# Designing a minibinder against UPF0102 protein DWV34_11015

The target is UPF0102 protein DWV34_11015, from the Terrabacteria group.

Target sequence: MKNHRKTGMEKEETACRFLLTQGYEVIERNFYSRYGEIDIIARDGQYLVFAEVKYRRSTAFGYPGEAVDRRKQQKIHKTAEYYLFCRGMFDRPARFDVVEIIGKKIRVIKNAF

Starting binder: MKYFKIRMTKLRMTEEPTTILKQIEQIPRISDEQLQRTVDDLFEEYKGPDDFVAVMIEQLPEPQ

Predicted complex (target, then binder):
């Protein structure tokens, strides 16, 4: 029980470190709203990036287009809009990325939804 | 038709940054299934036990 939450924090740290090596600037982590949460908020060039981090216990990744189901996408969108409102970032282009981790394999989908 | 840029990198989480193992600039006429098979094949080429390996997928605009 506590181990799966501890593992989730470790995988989020892995995702952040990888994104940093790719030139992202991590701004905020685990931003919460009444609509949902966003795991990582970062800059990549001119984009404000909202990234979902998924840890998978399977041996294989799923299809890229199915990485985040529609209901979760809607919650992330609403939470991102709230973030933009709270931070006054209305004129920034936004992007939604997905970082998926299986063991020591990382798959990042830029502009996933 | 979708176009994708794929980059595979090797990463040590406690050391200096990534080494690019392979970069494929454009993959036209590919389904989600074929895209993921390409990614899976890249992961199979690398079997190092101590490093993370990452594949980054970016959808590109159509050329021209």
């Amino acid at each position: 029980m506590k181990n799966h939450r501890k593992t989730g924090m470790e995988k989020e740290e892995t995702a952040c470190r990888f994104l940093l090596t790719q030139g992202y600037e991590v701004i905020e982590r685990n931003f919460y709203s009444r609509y949902g949460e966003i795991d990582i908020i970062a800059r990549d060039g001119q984009y404000l990036v909202f990234a979902e981090v998924k840890y998978r216990r399977s041996t294989a990744f799923g299809y890229p287009g199915e990485a985040v189901d529609r209901r979760k996408q809607q919650k992330i969108h609403k939470t991102a809009e709230y973030y933009l409102f709270c931070r006054g970032m209305f004129d920034r282009p936004a992007r939604f990325d997905v970082v998926e981790i299986i063991g020591k394999k990382i798959r990042v989908i830029k502009n996933a939804f | 038709m979708k176009y994708f840029k794929i980059r595979m990198t090797k990463l040590r989480m406690t050391e200096e940054p990534t080494t690019i193992l392979k970069q494929i600039e454009q993959i036209p006429r590919i389904s989600d299934e074929q895209l993921q098979r390409t990614v899976d094949d890249l992961f199979e080429e690398y079997k190092g036990p101590d490093d993370f390996v990452a594949v980054m997928i970016e959808q590109l605009p159509e050329p021209q």

Every structure and binding effect described here is computed rather than measured.

## Round 1: V55E

Would the V55E variant lose its grip on the target?

Prediction: Yes, its grip loosens sharply. Binder Val55, in strand 3, forms backbone hydrogen bonds with target Ile106 and Val108. With glutamate, no reliable bound structure emerges. Valine favors strands, so a charged replacement may unsettle this pairing. The starting design remains the current lead.

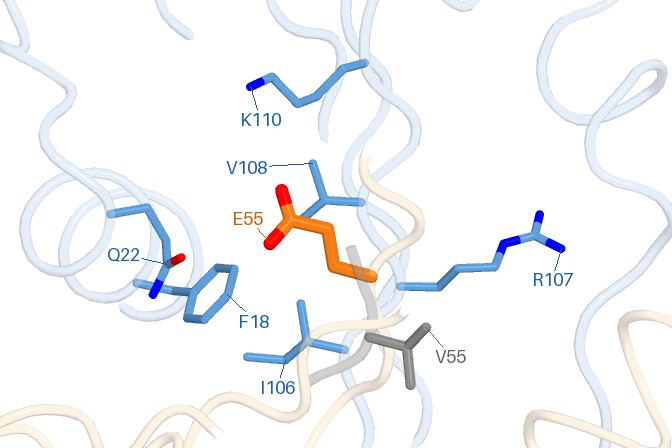
V55E overlaid on the earlier pose near target Ile106 and Val108, with the old side chain gray, the new one orange and target residues blue. In every panel, a dashed line is a polar contact in that particular model; the text goes by what most predictions agree on, which may be fewer bonds.

## Round 2: L11S + D51Q

Is the effect of L11S + D51Q on affinity positive, negative or null?

Prediction: Strongly negative. Binder Leu11, in strand 1, rests against Phe18 and Thr21 on a target helix, while the binder's loop residue Asp51 only grazes target Lys104. The variant cannot be placed with confidence. Losing leucine's nonpolar surface is a plausible cause, but the swaps are not separated.

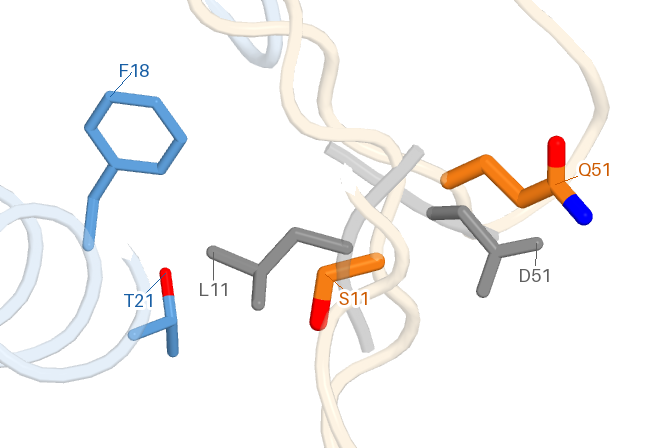
L11S + D51Q overlaid on the earlier pose, with target Phe18 and Thr21.

## Round 3: L11R

If L11R is made, does binding suffer?

Prediction: Yes, severely. Leucine's contacts with target Phe18 and Thr21 give way to an uncertain pose. Arginine has ample length but carries a charge, which suggests that this patch needs a hydrophobic partner.

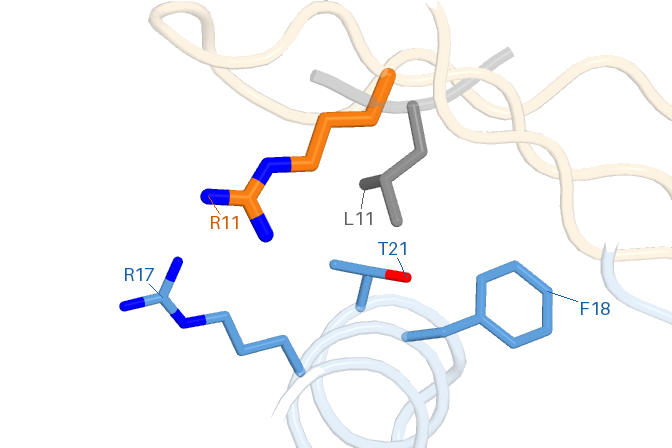
L11R overlaid on the earlier pose, with target Arg17, Phe18 and Thr21.

## Round 4: T19I + Q59W

Would T19I + Q59W weaken the binder's hold?

Prediction: No, its hold tightens greatly. In binder strand 2, Thr19 has no lasting target contact, whereas Ile19 meets target Thr21, taking over from binder Thr18. Position 59, in strand 3, only brushes target Lys110 before and after. Binder Thr14 and Pro17 also reach target Arg17. Extra nonpolar contact may help, though neither swap alone can be credited. Both enter the current lead.

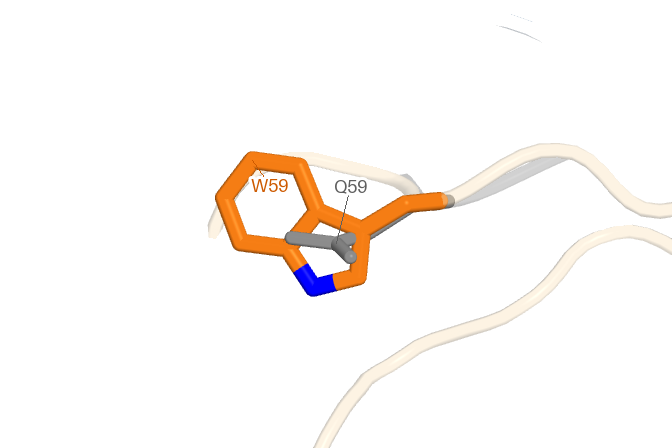
Q59W, with no target residue close enough to draw.

## Round 5: I19T + V55T

Does I19T + V55T raise affinity, lower it or leave it alone?

Prediction: It lowers affinity greatly. Returning to Thr19 gives up the contact with target Thr21. Binder Thr55 keeps the backbone bonds to target Ile106 and Val108, but binder Phe43 loses target Phe61 and Ile106. Each swap replaces a nonpolar side chain with a more polar one, and either could be responsible.

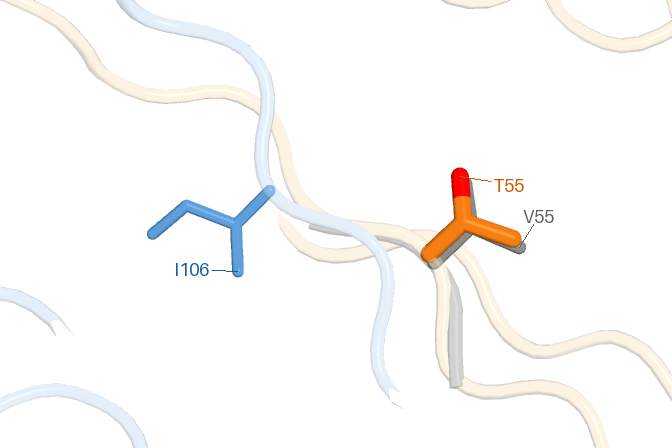
V55T beside target Ile106.

## Round 6: K47S

Would binding suffer with K47S?

Prediction: No, it holds about steady. Lys47 sits in a binder loop without a persistent target contact, and serine merely skims target Lys105. Its charge appears dispensable, and the current lead stays.

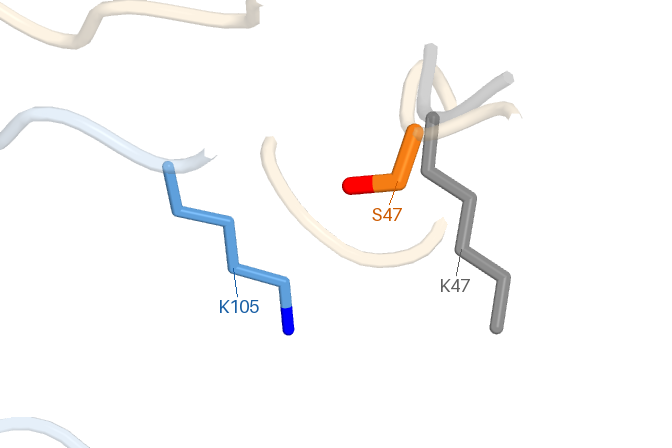
K47S beside target Lys105.

## Round 7: I19L

Would the I19L variant lose grip?

Prediction: Yes, its grip loosens. Leucine fails to keep Ile19's contact with target Thr21, and binder Met13 and Pro17 stop packing against target Arg17. Leucine is as large and greasy as isoleucine, so shape probably matters. Threonine shares isoleucine's branching but is smaller and polar, and it also misses Thr21.

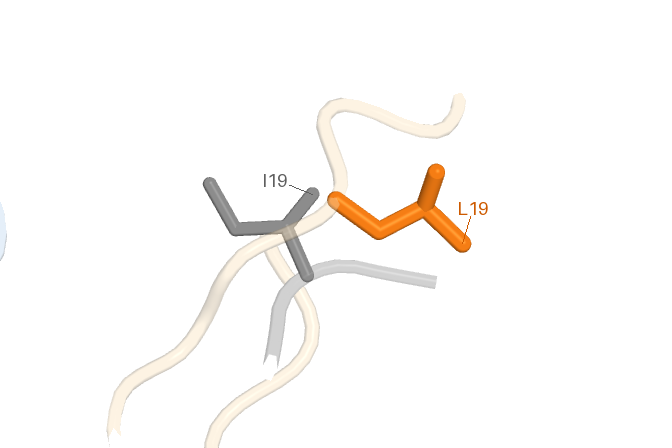
I19L, with the old binder overlaid on the new pose and no target residue close enough to draw.

## Round 8: M13E + P49W

Is the effect of M13E + P49W positive, negative or null?

Prediction: Strongly negative. Met13, in a binder loop, lies against target Thr14, Arg17 and Phe18. Glutamate hardly reaches Arg17, despite their opposite charges. In another binder loop, Trp49 loses Pro49's backbone hydrogen bond to target Lys104. Methionine's flexible, nonpolar chain probably suits the helix better, though tryptophan may share the blame.

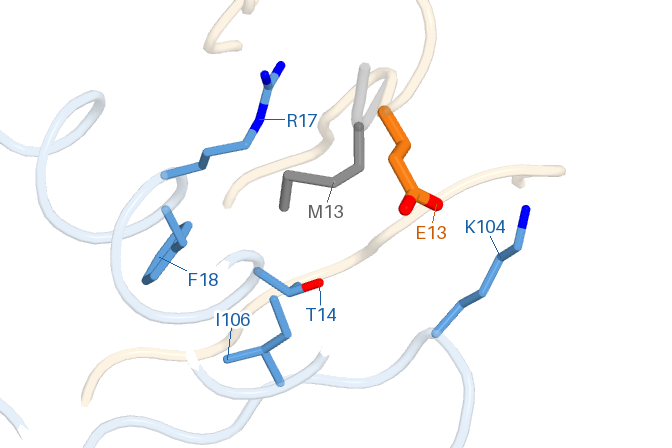
M13E with target Thr14, Arg17 and Phe18.

## Round 9: P49D

If P49D is made, does binding suffer?

Prediction: No, it stays much the same. Asp49 loses the backbone bond to target Lys104, but neighboring binder Asp50 picks one up, which may compensate. The current lead keeps proline.

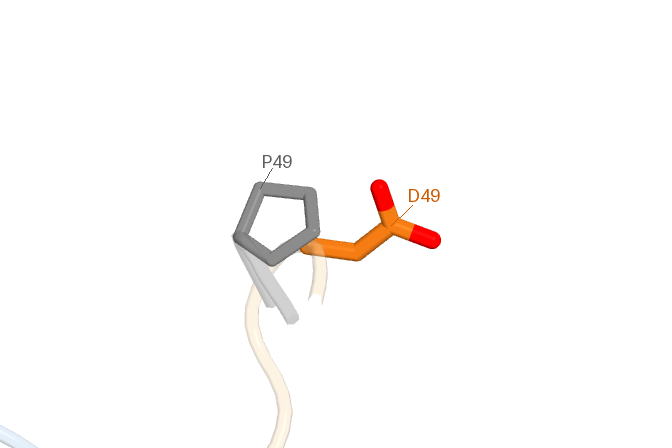
P49D, with no target residue close enough to draw.

## Round 10: I57L

Would I57L loosen the binder's hold?

Prediction: No, its hold is essentially unchanged. Both side chains, in binder strand 3, lie against target Arg107, and the backbone bonds to target Val108 and Lys110 persist. Leucine also reaches target Pro64, without evident benefit. Either hydrophobic shape seems to fit, and Ile57 stays.

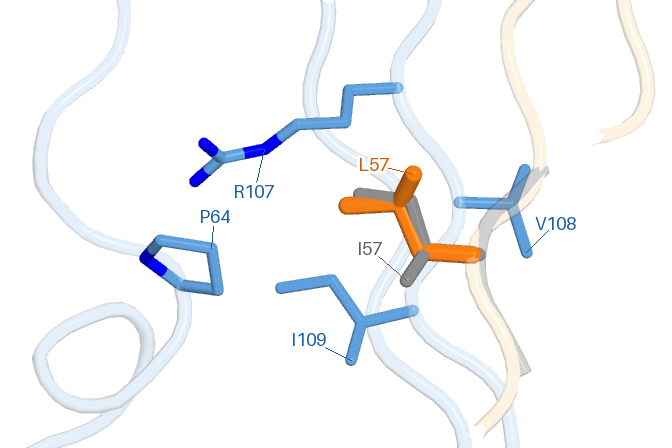
I57L with target Pro64, Arg107 and Val108.

## Round 11: A54F

Does A54F help affinity, hurt it or do neither?

Prediction: It hurts badly. Binder Ala54, in strand 3, nestles against target Phe18 and Ile106. Phenylalanine additionally reaches target Gln22 and Val108, but binder Met56 loses target Phe18, Ile19 loses target Thr21, and Glu58 loses its salt bridge to target Lys110. The ring probably crowds a tight site and displaces its neighbors.

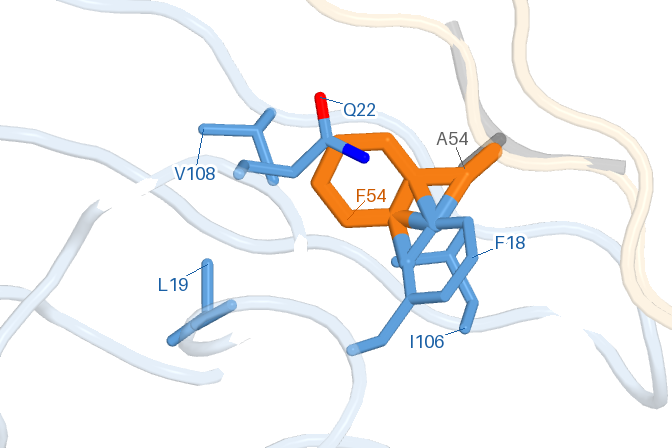
A54F with target Phe18, Gln22, Ile106 and Val108.

## Round 12: S31T

Would binding suffer with S31T?

Prediction: No, it holds roughly steady. Neither residue keeps contact with the target from this binder loop, so the added methyl group seems immaterial. The current lead is retained.

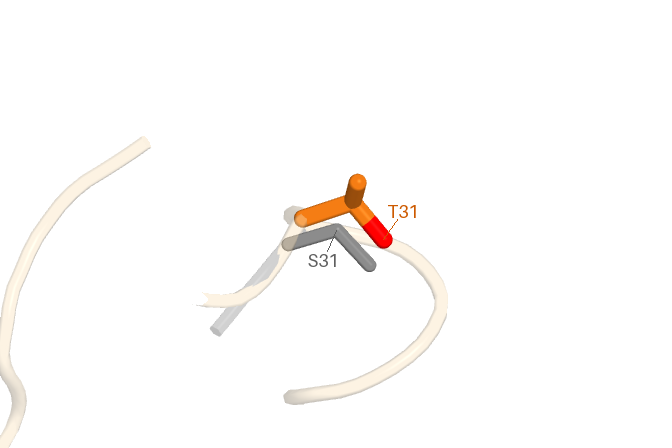
S31T, with no target residue close enough to draw.

## Round 13: V53S

Would the V53S variant lose grip?

Prediction: No, its grip tightens. Serine, in binder strand 3, keeps valine's backbone bonds to target Lys104 and Ile106. Elsewhere, binder Thr18 and Ile20 meet target Thr21, and Met13 gains a backbone bond to target Arg17 as binder Thr14 and Pro17 let go. The local contacts do not explain the gain, though a smaller side chain may let the binder settle differently. V53S joins the current lead.

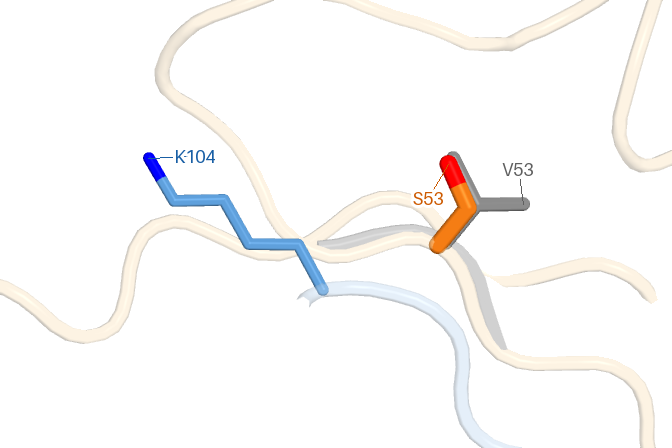
V53S beside target Lys104.

## Round 14: L11V + Q36E

Is the effect of L11V + Q36E positive, negative or null?

Prediction: Strongly negative. The shorter binder Val11 keeps target Phe18 but misses Thr21. In the binder's helix, Glu36 retains glutamine's contact with target Tyr63 and adds Gly62. Binder Thr18 and Ile20 lose target Thr21, although Ile19 regains it. Either valine's reduced reach or the new charge could be costly.

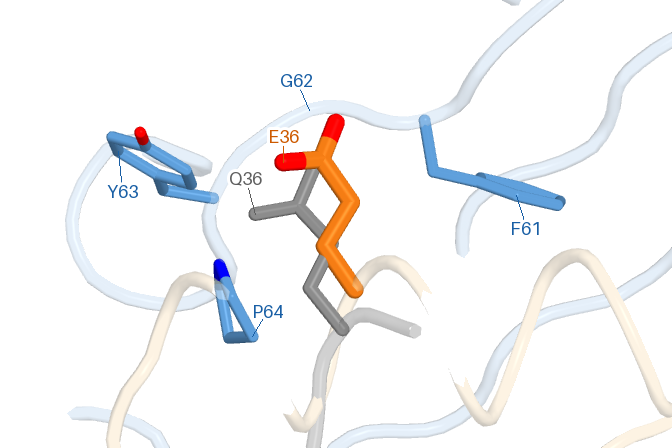
Q36E with target Phe61, Gly62, Tyr63 and Pro64.

## Round 15: L35A + F52L

If L35A + F52L is made, does binding suffer?

Prediction: Yes, considerably. Position 35, in the binder's helix, only grazes target Pro64 either way. Binder Phe52, in strand 3, spans target Thr14, Lys104 and Ile106, whereas leucine keeps just Lys104. Losing the broad ring is the likelier cause, though alanine could also weaken the binder's fold.

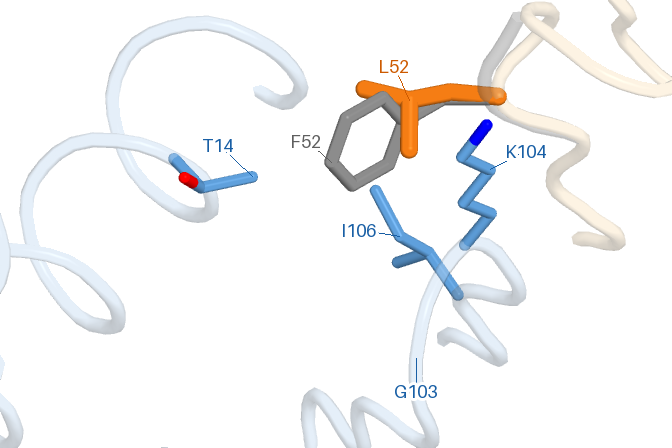
F52L with target Thr14, Lys104 and Ile106.

## Round 16: D51W

Would D51W weaken the binder's hold?

Prediction: Yes, greatly. Both residues scarcely reach target Lys104, so direct contacts offer little explanation. Farther off, binder Thr18 and Ile20 lose target Thr21, and Gln23 loses its hydrogen bond to target Gln22. Aspartate may support the loop's shape or complement nearby positive charge, which would also fit the earlier variant containing D51Q.

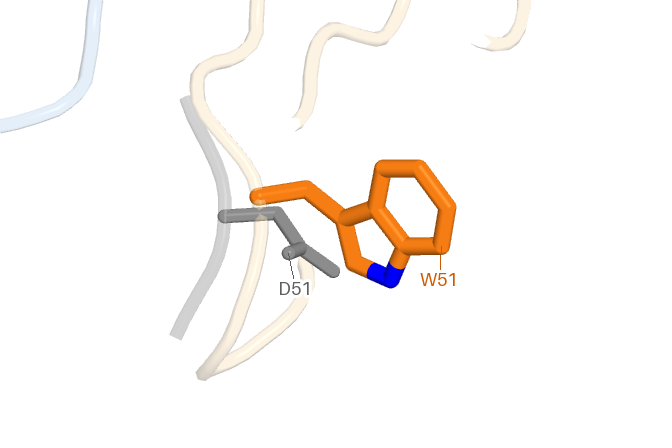
D51W, with no target residue close enough to draw.

## Round 17: F52K

Does F52K raise affinity, lower it or leave it alone?

Prediction: It lowers affinity sharply. Phenylalanine's contacts with target Thr14, Lys104 and Ile106 give way to a complex that cannot be modelled reliably. Lysine brings positive charge near Lys104 and, like leucine, lacks the flat ring that seems to suit this site.

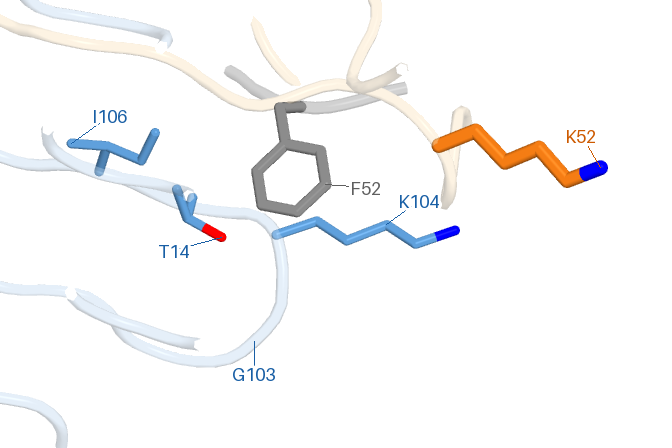
F52K overlaid on the earlier pose, with target Thr14, Lys104 and Ile106.

## The final design

The best design comes from round 13 and carries T19I + V53S + Q59W. It is predicted to bind far better than the start, with a confidently modelled interface.

Final binder: MKYFKIRMTKLRMTEEPTIILKQIEQIPRISDEQLQRTVDDLFEEYKGPDDFSAVMIEWLPEPQ

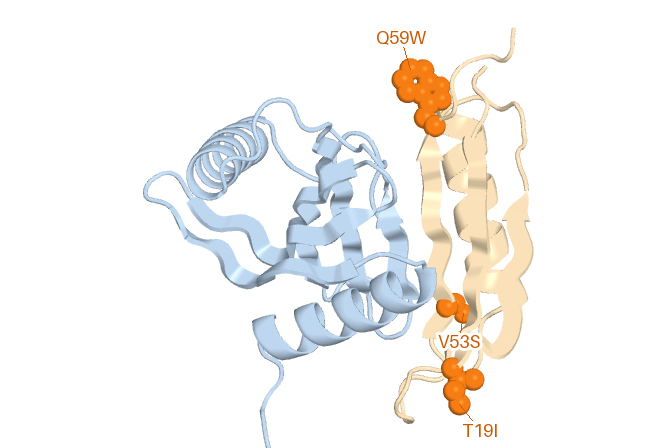
The final complex, with the target pale blue, the binder pale orange and the side chains that differ from the start as orange spheres.

## What does this target want from a binder?

The predictions favor a binder strand whose positions 53, 55 and 57 pair with the target backbone from Lys104 to Lys110. Along it, they favor aromatic Phe52, small Ser53 and Ala54, nonpolar Val55, and isoleucine or leucine at 57. Binder Met56, Glu58 and Phe43 add packing and a salt bridge, though none is varied here.

Against the target helix around Phe18 and Thr21, the models prefer the binder's hydrophobic Leu11 and Met13. Isoleucine is favored at binder position 19, even though Thr18 and Ile20 make the contact with target Thr21 in the final model.

The predictions argue against charge at binder positions 11, 52 and 55, a large ring at 54, and tryptophan in place of Asp51. Loop positions 31, 47 and 49 tolerate the single swaps tried, without a predicted gain.